# An antibody Fv against a Bradyrhizobium DUF6894 protein

The surface this antibody covers has two neighbouring parts: a helix that mixes glutamates with hydrophobic residues, and a largely nonpolar stretch of strands with adjoining loops. It belongs to a DUF6894 family protein from Bradyrhizobium, and the sequence may represent one domain. All structures and binding effects here come from computation, and none is an experimental finding.

Target: MLLCTYSISDLTEFESDLAPIILDRDEAQEFASVLAQEILAEMPELICKGMCIVVYDEDGNAIAHAPLGAWQ

Starting Fv: VH: EVKLQESGPGLVAPSQSLSITCTVSGFSLSSQAVNWVRQPPGKGLEWLGMISLFDKELYNSALKSRLSISKDNSKSQVFLKMNSLQTDDTARYYCARENNIEQPLAMAYWGQGTSVTVSS VL: DIELTQSPASLAVSLGQRATISCRASKSLLSKGFNFLFWYQQKPGQPPKLLIYLASNRASGVPDRFWGSGSGTDFTLNIHPVEEEDAATYYCQHIDLNPVTFGAGTKLEIK

This is the structural model for those sequences.
Amino acid sequence: MLLCTYSISDLTEFESDLAPIILDRDEAQEFASVLAQEILAEMPELICKGMCIVVYDEDGNAIAHAPLGAWQ
Amino acid sequence: EVKLQESGPGLVAPSQSLSITCTVSGFSLSSQAVNWVRQPPGKGLEWLGMISLFDKELYNSALKSRLSISKDNSKSQVFLKMNSLQTDDTARYYCARENNIEQPLAMAYWGQGTSVTVSS
Amino acid sequence: DIELTQSPASLAVSLGQRATISCRASKSLLSKGFNFLFWYQQKPGQPPKLLIYLASNRASGVPDRFWGSGSGTDFTLNIHPVEEEDAATYYCQHIDLNPVTFGAGTKLEIK
Repeated sequence: MLLCTYSISDLTEFESDLAPIILDRDEAQEFASVLAQEILAEMPELICKGMCIVVYDEDGNAIAHAPLGAWQ
Repeated sequence: EVKLQESGPGLVAPSQSLSITCTVSGFSLSSQAVNWVRQPPGKGLEWLGMISLFDKELYNSALKSRLSISKDNSKSQVFLKMNSLQTDDTARYYCARENNIEQPLAMAYWGQGTSVTVSS
Repeated sequence: DIELTQSPASLAVSLGQRATISCRASKSLLSKGFNFLFWYQQKPGQPPKLLIYLASNRASGVPDRFWGSGSGTDFTLNIHPVEEEDAATYYCQHIDLNPVTFGAGTKLEIK
């Protein structure tokens, strides 16, 4: 189990405040995908805005990402 | 609307096992972790354990040898089993869910709890 | 395991005054810029209700007369002004890479 962080980001100029999550490293990609799906269920207007969920490890390296949208 | 509801036996004899079911609605167990917490009458809260969206189980170390948590995603149910009950296991048993979108790591949603009395 | 010590065990506060409830951790709860400390309110016959997450953030629907402060090992929950509906027991709680622990609780009464 690692203390990870995550944000919503357009991978260029915008990044939300970081939030903590406790995960095993091999769970990070599935977490990003699940969270993206849940955010889109609440806020479907975010589809096609170029945003991703990004998950970072303890050292701040990006270890997973999932788009807020099905099509890129 | 997110809801959790506990159901259990009410009265259990000492040395027997407790089984409690948490039935959830408004979310998928494949997307959120569920925690178990108990509260003896007139006393504080005690965390028992949790099952994650990845099917990983964590337990209170003092109780781990007597506890088992499992779930059935298709029935939207989480199960708590506790063996070798004693009278000091008398408590109200709650299930609770985190909210990773708005309140990271916090138990934001709670059931009403189910009362369990361990007595002959 | 981390121990949480709440003080006082109970207090009585007049309407409109300030209540201050302390929670002290046996080890620092600060990691990667986050304090892993949470506050809950529980009224008799009800489940706990989340008030504060990550030491200082109010949960949805919690009035701004409640606020959390502190870092590391020493945390406070403040209520100002105290209202009649605030009579309850307040628990602090932590999470780390292992089990969750609650403090013993602080009972607030309105005198």

Binder residues carry H: or L: for the heavy or light chain and are numbered sequentially along each. Target residues have no prefix.

At the start, CDR-H1 and CDR-H2 face the helix, the light chain covers the strands around L3 and P20, and CDR-H3 reaches both. Each variant is built on the running best, initially this design.

## H:S31R + H:F54Y + L:L54F

Per the model, binding after H:S31R + H:F54Y + L:L54F moves sharply downward. In the starting design, H:S31 hydrogen-bonds to E38, H:F54 lies against L23, E27, E30 and F31, and L:L54 touches P20. All three side chains grow, so crowding is possible, but the variant has no reliable modelled placement with which to check this.

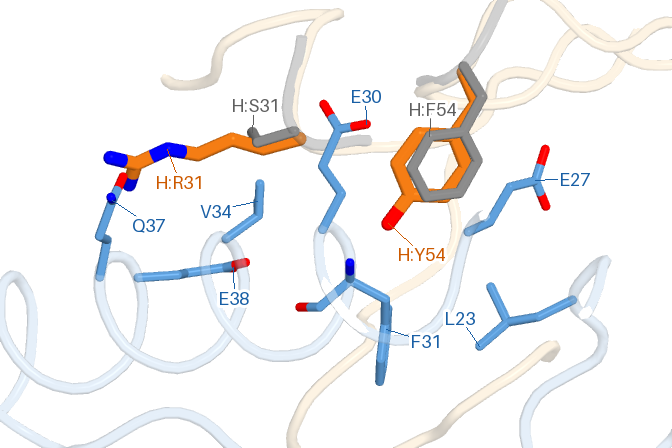
H:F54Y and H:S31R near E27, F31, V34 and E38, with old side chains gray, new ones orange and target residues blue. These views use one predicted model apiece and draw its polar contacts as dashes; only those that persist from model to model count as bonds in the text.

## H:N100G + L:L97T

By the model's reckoning, H:N100G + L:L97T gives a weaker binder than the running best. H:N100 in CDR-H3 makes a backbone hydrogen bond to Y6, which the more flexible glycine only grazes. In CDR-L3, leucine spans M1 and I22, while the shorter threonine keeps only M1. H:I101 also loses E38 and L:F34 loses T5, suggesting a wider loosening.

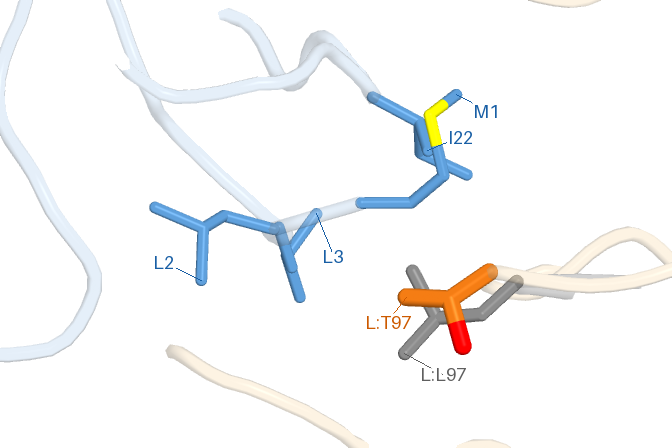
L:L97T with target residues M1, L2, L3 and I22.

## H:S31R + L:L54R

Were the binder to take on H:S31R + L:L54R, the predicted result would be a loss of binding. Arginine might seem a natural partner for E38, but H:R31 gives up serine's bond to it, meeting V34 and hydrogen-bonding to Q37 instead. L:R54 still touches P20, though it brings a charge to a nonpolar contact, and H:P104 slips off that proline. Either substitution could be responsible.

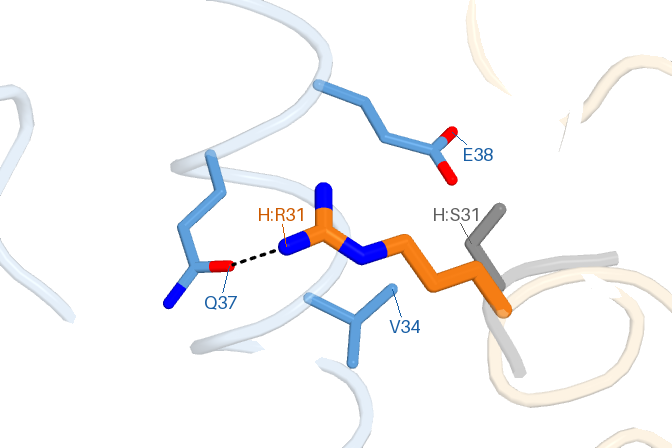
H:S31R with target residues V34, Q37 and E38.

## H:F54Y + L:L97Y

Introduced into the running best, H:F54Y + L:L97Y produces a large loss in predicted binding. Tyrosine adds a hydroxyl to the CDR-H2 ring beside F31, and both bulk and polarity where leucine meets M1 and I22. Either might fit poorly, but the computed complex is too uncertain to tell.

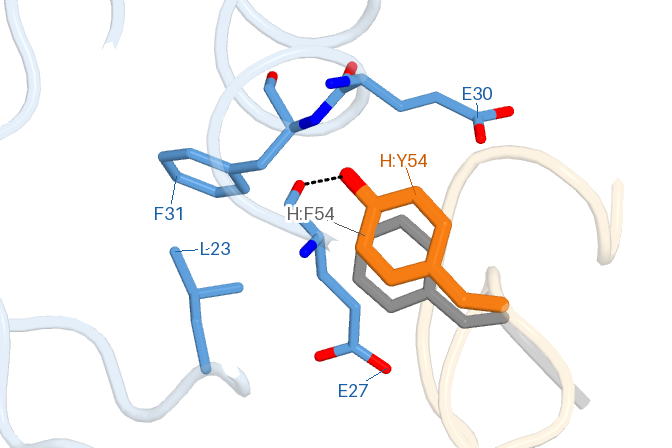
H:F54Y with target residues L23, E27, E30 and F31.

## H:F54H + L:K32V

After H:F54H + L:K32V, modelled binding falls far below the running best. Histidine offers the helix a smaller, more polar ring. In CDR-L1, lysine reaches L3 and E58 and hydrogen-bonds to the E58 backbone, a bond valine's side chain cannot make. The variant's own contacts remain unresolved.

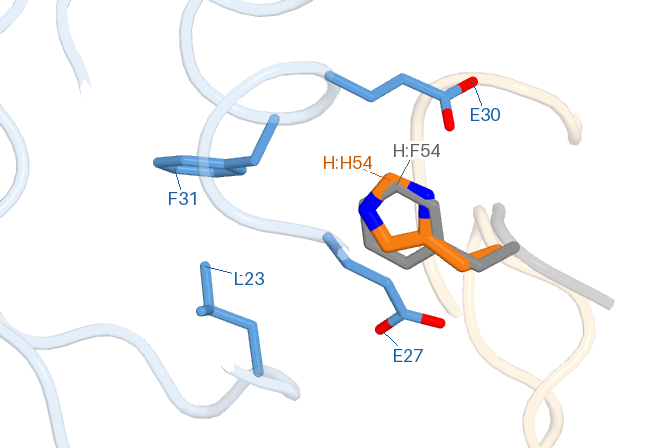
H:F54H with target residues L23, E27, E30 and F31.

## H:F54Y + H:K56R + H:I101E

The model rates H:F54Y + H:K56R + H:I101E a much weaker binder than the running best, and finds no dependable arrangement for it. H:K56 forms salt bridges with D24 and E27, which arginine could in principle keep. H:I101 rests against E38 and I39, where a glutamate risks repulsion. The H:F54 ring changes too, so the causes cannot be separated.

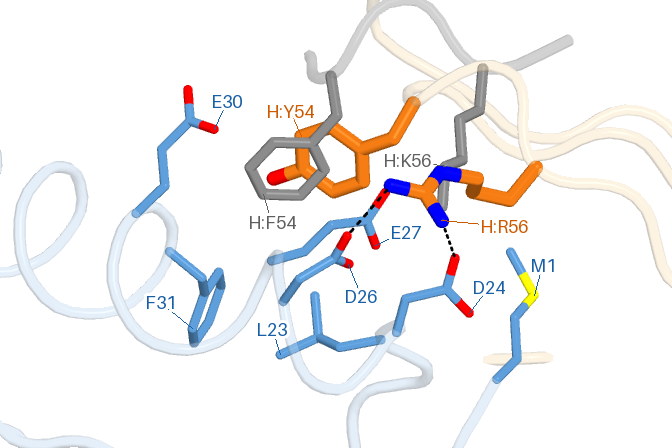
H:F54Y and H:K56R with target residues including D24, E27, E30 and F31.

## H:F54I + H:L105I + L:F34Y

Adopting H:F54I + H:L105I + L:F34Y is predicted to cost a great deal of binding. These look conservative, yet they remove a flat ring from the helix, move a branch point beside P20 and I21, and add a hydroxyl to the ring covering T5, L18, A19 and P20. Shape may matter as much as hydrophobicity, although no trustworthy geometry emerges to confirm it.

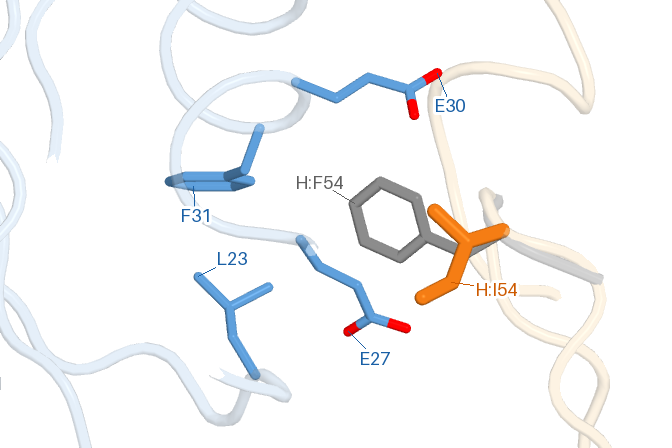
H:F54I laid onto the earlier design's pose, with target residues L23, E27, E30 and F31.

## H:S31H + H:E102H

Introduced into the running best, H:S31H + H:E102H produces a large predicted gain. H:H31 keeps the hydrogen bond to E38 and extends its contact to V34 and Q37. H:E102 holds a negative charge close to E42, whereas histidine sits against that glutamate and hydrogen-bonds to it.

Relieving repulsion and covering more helix plausibly both help, even though H:P104 loses P20, but their shares are unknown. This variant becomes the running best.

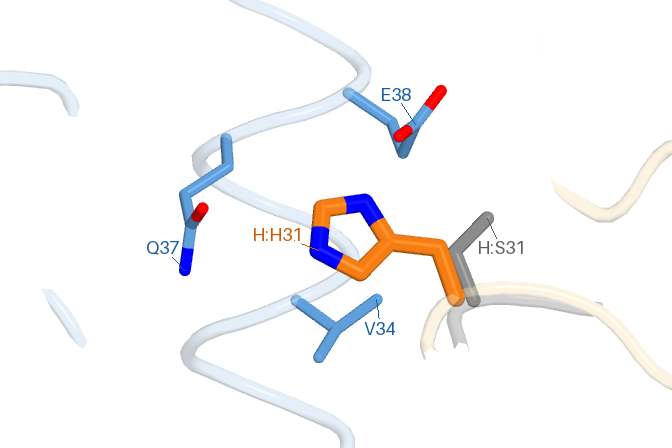
H:S31H with target residues V34, Q37 and E38.

## H:F54P + H:I101Y

Per the model, binding after H:F54P + H:I101Y drops steeply. Proline only brushes E27, abandoning phenylalanine's broad contact with the helix. H:Y101 keeps I39, reaches L35 and hydrogen-bonds to E42, but leaves E38, against which H:H31 also stops packing. A new hydrogen bond evidently does not guarantee a better interface.

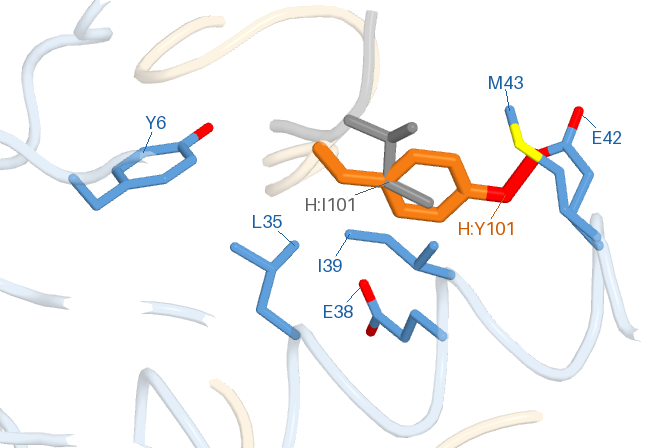
H:I101Y with target residues including L35, E38, I39 and E42.

## H:I101L + L:F34R

By the model's reckoning, H:I101L + L:F34R binds far more weakly than the running best. Leucine retains I39 but not E38. L:R34 keeps only P20 from the strand patch that phenylalanine covers, and L:K32 loses L3. A flexible, charged side chain is probably a poor replacement for a ring on this mostly nonpolar surface.

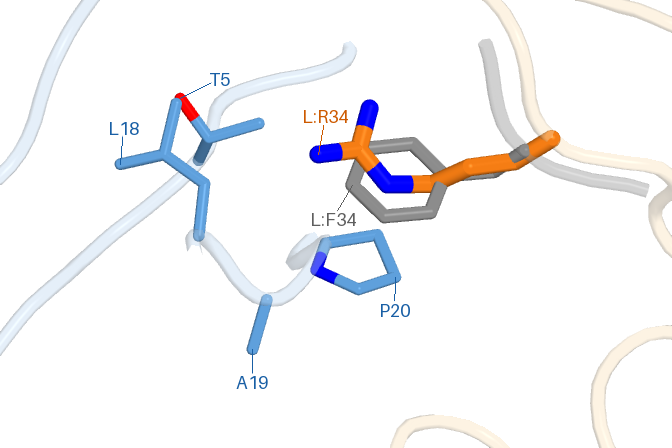
L:F34R with target residues T5, L18, A19 and P20.

## H:F54V + H:P104E

With H:F54V + H:P104E, the computed result would be a severe loss of binding. Valine has less reach along the helix than phenylalanine. H:P104, now touching A19, restrains the CDR-H3 backbone, and glutamate would relax it while bringing negative charge to an acidic target. These remain inferences, since the model cannot place the variant with confidence.

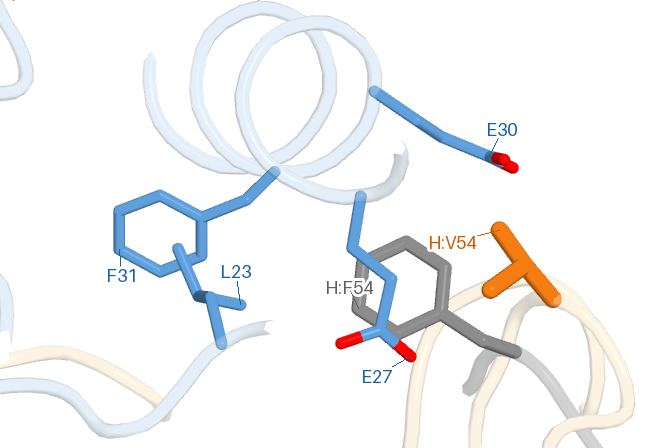
H:F54V with target residues L23, E27, E30 and F31.

## H:I101Q + H:L105Y + L:F36I

In the running best, H:I101Q + H:L105Y + L:F36I produces a major loss in predicted binding. Glutamine puts a polar group by I39, tyrosine enlarges the residue against P20 and I21, and isoleucine removes the ring meeting L3 and P20. Both parts of the interface are altered, and no clear binding mode remains to interpret.

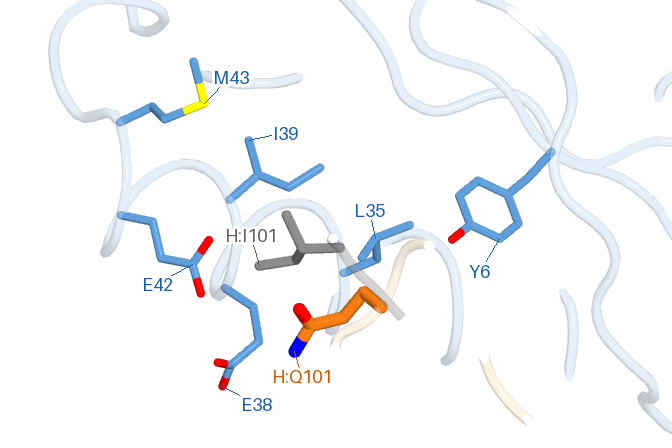
H:I101Q with target residues including L35, E38, I39 and E42.

## H:F54A + L:L97G

Modelled binding after H:F54A + L:L97G moves far downward. Alanine strips away the ring beside F31, and glycine removes the side chain covering M1 and I22. Lost hydrophobic burial is a reasonable explanation, though the predicted structure is too doubtful to demonstrate it.

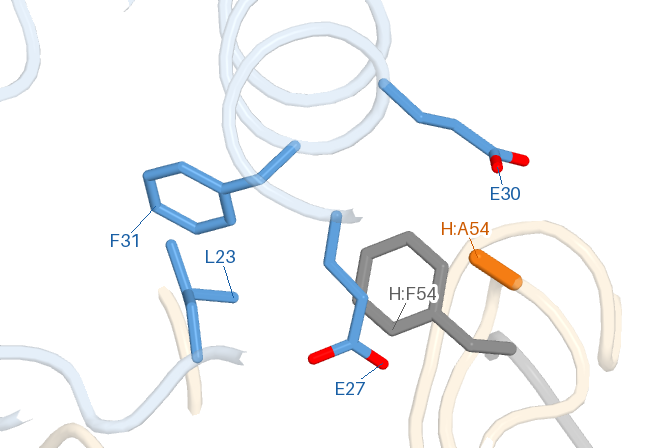
H:F54A with target residues L23, E27, E30 and F31.

## L:S31L + L:L54V

The L:S31L + L:L54V variant is, by the model's estimate, a weaker binder than the running best. Leucine at L:31 skims L3 just as serine does, so its extra size adds little contact. In CDR-L2, the shorter valine no longer holds P20. H:P104 regains that proline, apparently without making up the difference.

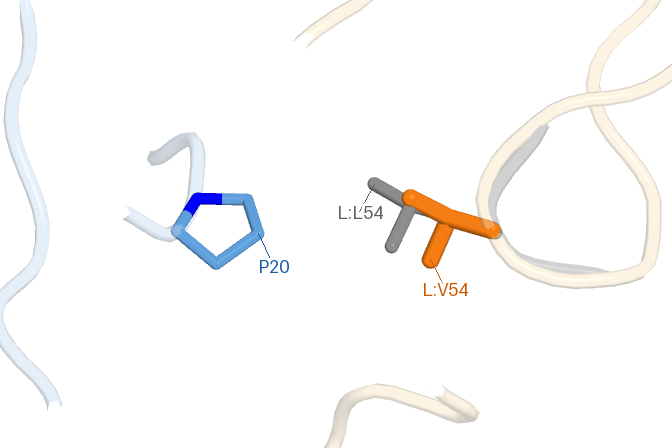
L:L54V with target residue P20.

## H:Q32Y + H:N100Q

Were the binder to take on H:Q32Y + H:N100Q, the predicted result would be an improvement. H:Q32 has only a marginal contact with E38 in the running best, while tyrosine lies against it and forms a hydrogen bond. H:Q100 preserves the backbone bond to Y6 and, being one carbon longer, also reaches F31. H:I101 gains L35 as H:P104 leaves A19.

Fuller coverage of the helix likely explains the gain, and both substitutions are carried forward.

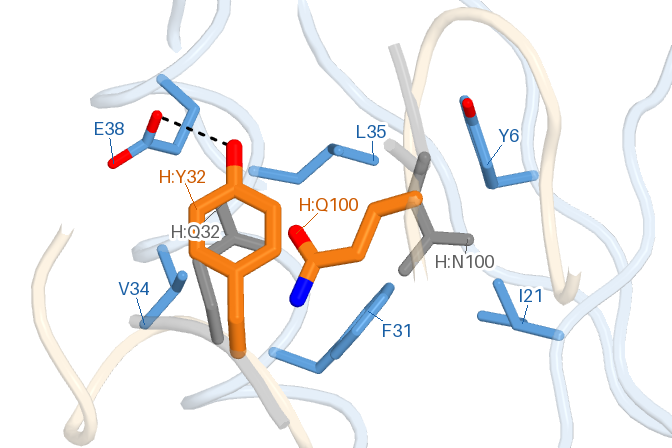
H:N100Q and H:Q32Y with target residues including Y6, F31, L35 and E38.

## H:S52T + L:K32L + L:P99T

Added to the running best, H:S52T + L:K32L + L:P99T produces a gain in predicted binding. L:L32 keeps L3 and E58 but gives up lysine's hydrogen bond. H:T52 just reaches M1, where serine has no lasting contact, and neither residue at L:99 steadily engages the target.

These direct contacts hardly explain the result, so a subtle resettling may be involved. H:L53 gains F31, H:Q100 gains L35 and H:L105 gains I22, while H:I101 loses L35 and L:F34 loses T5. All three substitutions join the running best.

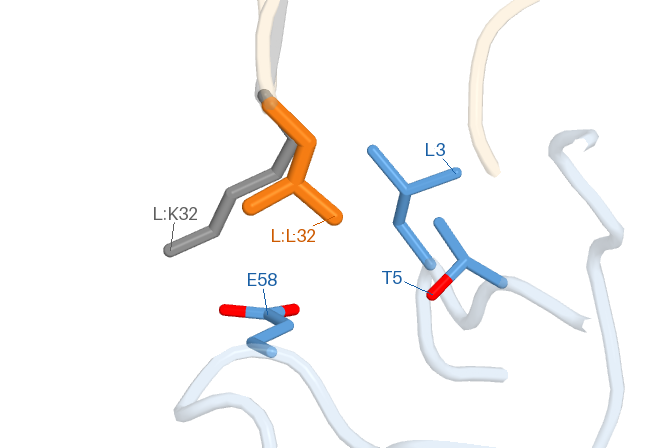
L:K32L with target residues L3, T5 and E58.

## H:H31G + H:L53Y + H:F54V

Per the model, binding after H:H31G + H:L53Y + H:F54V declines sharply. Glycine surrenders Q37 and the bond to E38, only grazing V34. H:Y53 keeps F31 but trades V34 for I21, and H:V54 keeps E27 and E30 but loses F31. H:Q100 adds hydrogen bonds to Y6 and the P20 backbone, yet leaves L35, and H:L105 loses I22. The weakened hold on the helix seems to outweigh the new bonds.

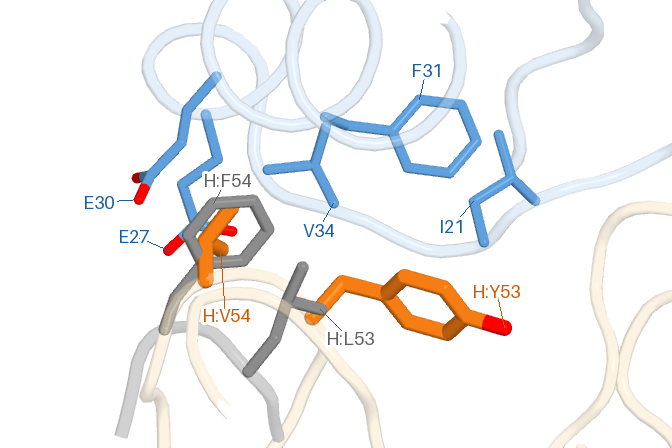
H:F54V and H:L53Y with target residues I21, E27, E30, F31 and V34.

## The resulting design

The best design overall carries H:S31H + H:Q32Y + H:S52T + H:N100Q + H:E102H + L:K32L + L:P99T. It is predicted to bind far better than the start, with a confidently modelled interface.

Final Fv: VH: EVKLQESGPGLVAPSQSLSITCTVSGFSLSHYAVNWVRQPPGKGLEWLGMITLFDKELYNSALKSRLSISKDNSKSQVFLKMNSLQTDDTARYYCARENQIHQPLAMAYWGQGTSVTVSS VL: DIELTQSPASLAVSLGQRATISCRASKSLLSLGFNFLFWYQQKPGQPPKLLIYLASNRASGVPDRFWGSGSGTDFTLNIHPVEEEDAATYYCQHIDLNTVTFGAGTKLEIK

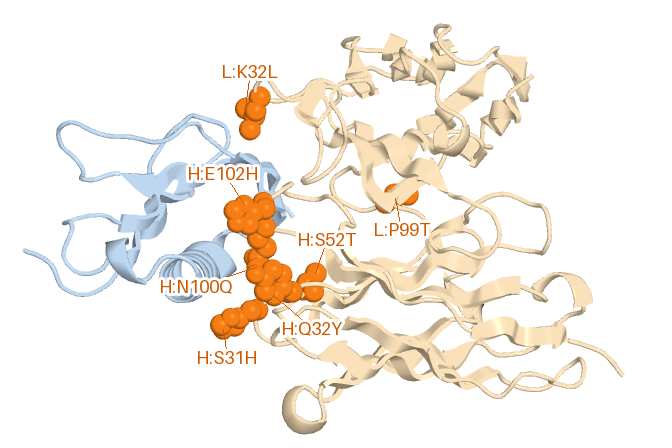
The whole final complex, with the target pale blue, the binder pale orange and side chains that differ from the start as orange spheres.

## What this target wants from a binder

Along the helix, the predictions favor side chains that both cover the glutamates and hydrogen-bond to them: H:H31 and H:Y32 at E38, and H:H102 at E42. H:K56 supplies a salt bridge to D24. The helix's nonpolar residues suit H:L53, H:F54 and H:I101, together with H:Q100, which reaches F31 and L35 while keeping the backbone bond to Y6.

Over the strands, the predictions favor hydrophobic side chains. L:F34, L:F36, L:L54, H:P104 and H:L105 surround P20, L:L97 covers M1 to L3 and I22, and L:L32 meets L3 and E58.

The predictions argue against negative charge near the helix glutamates, arginine on the nonpolar patch around P20, and shortening L:L54 or L:L97. Every variant replacing H:F54 fares far worse, even with tyrosine, as does every one replacing H:I101 or L:F34. Because substitutions always come in combination, these are recurring associations, and no single one is proven responsible.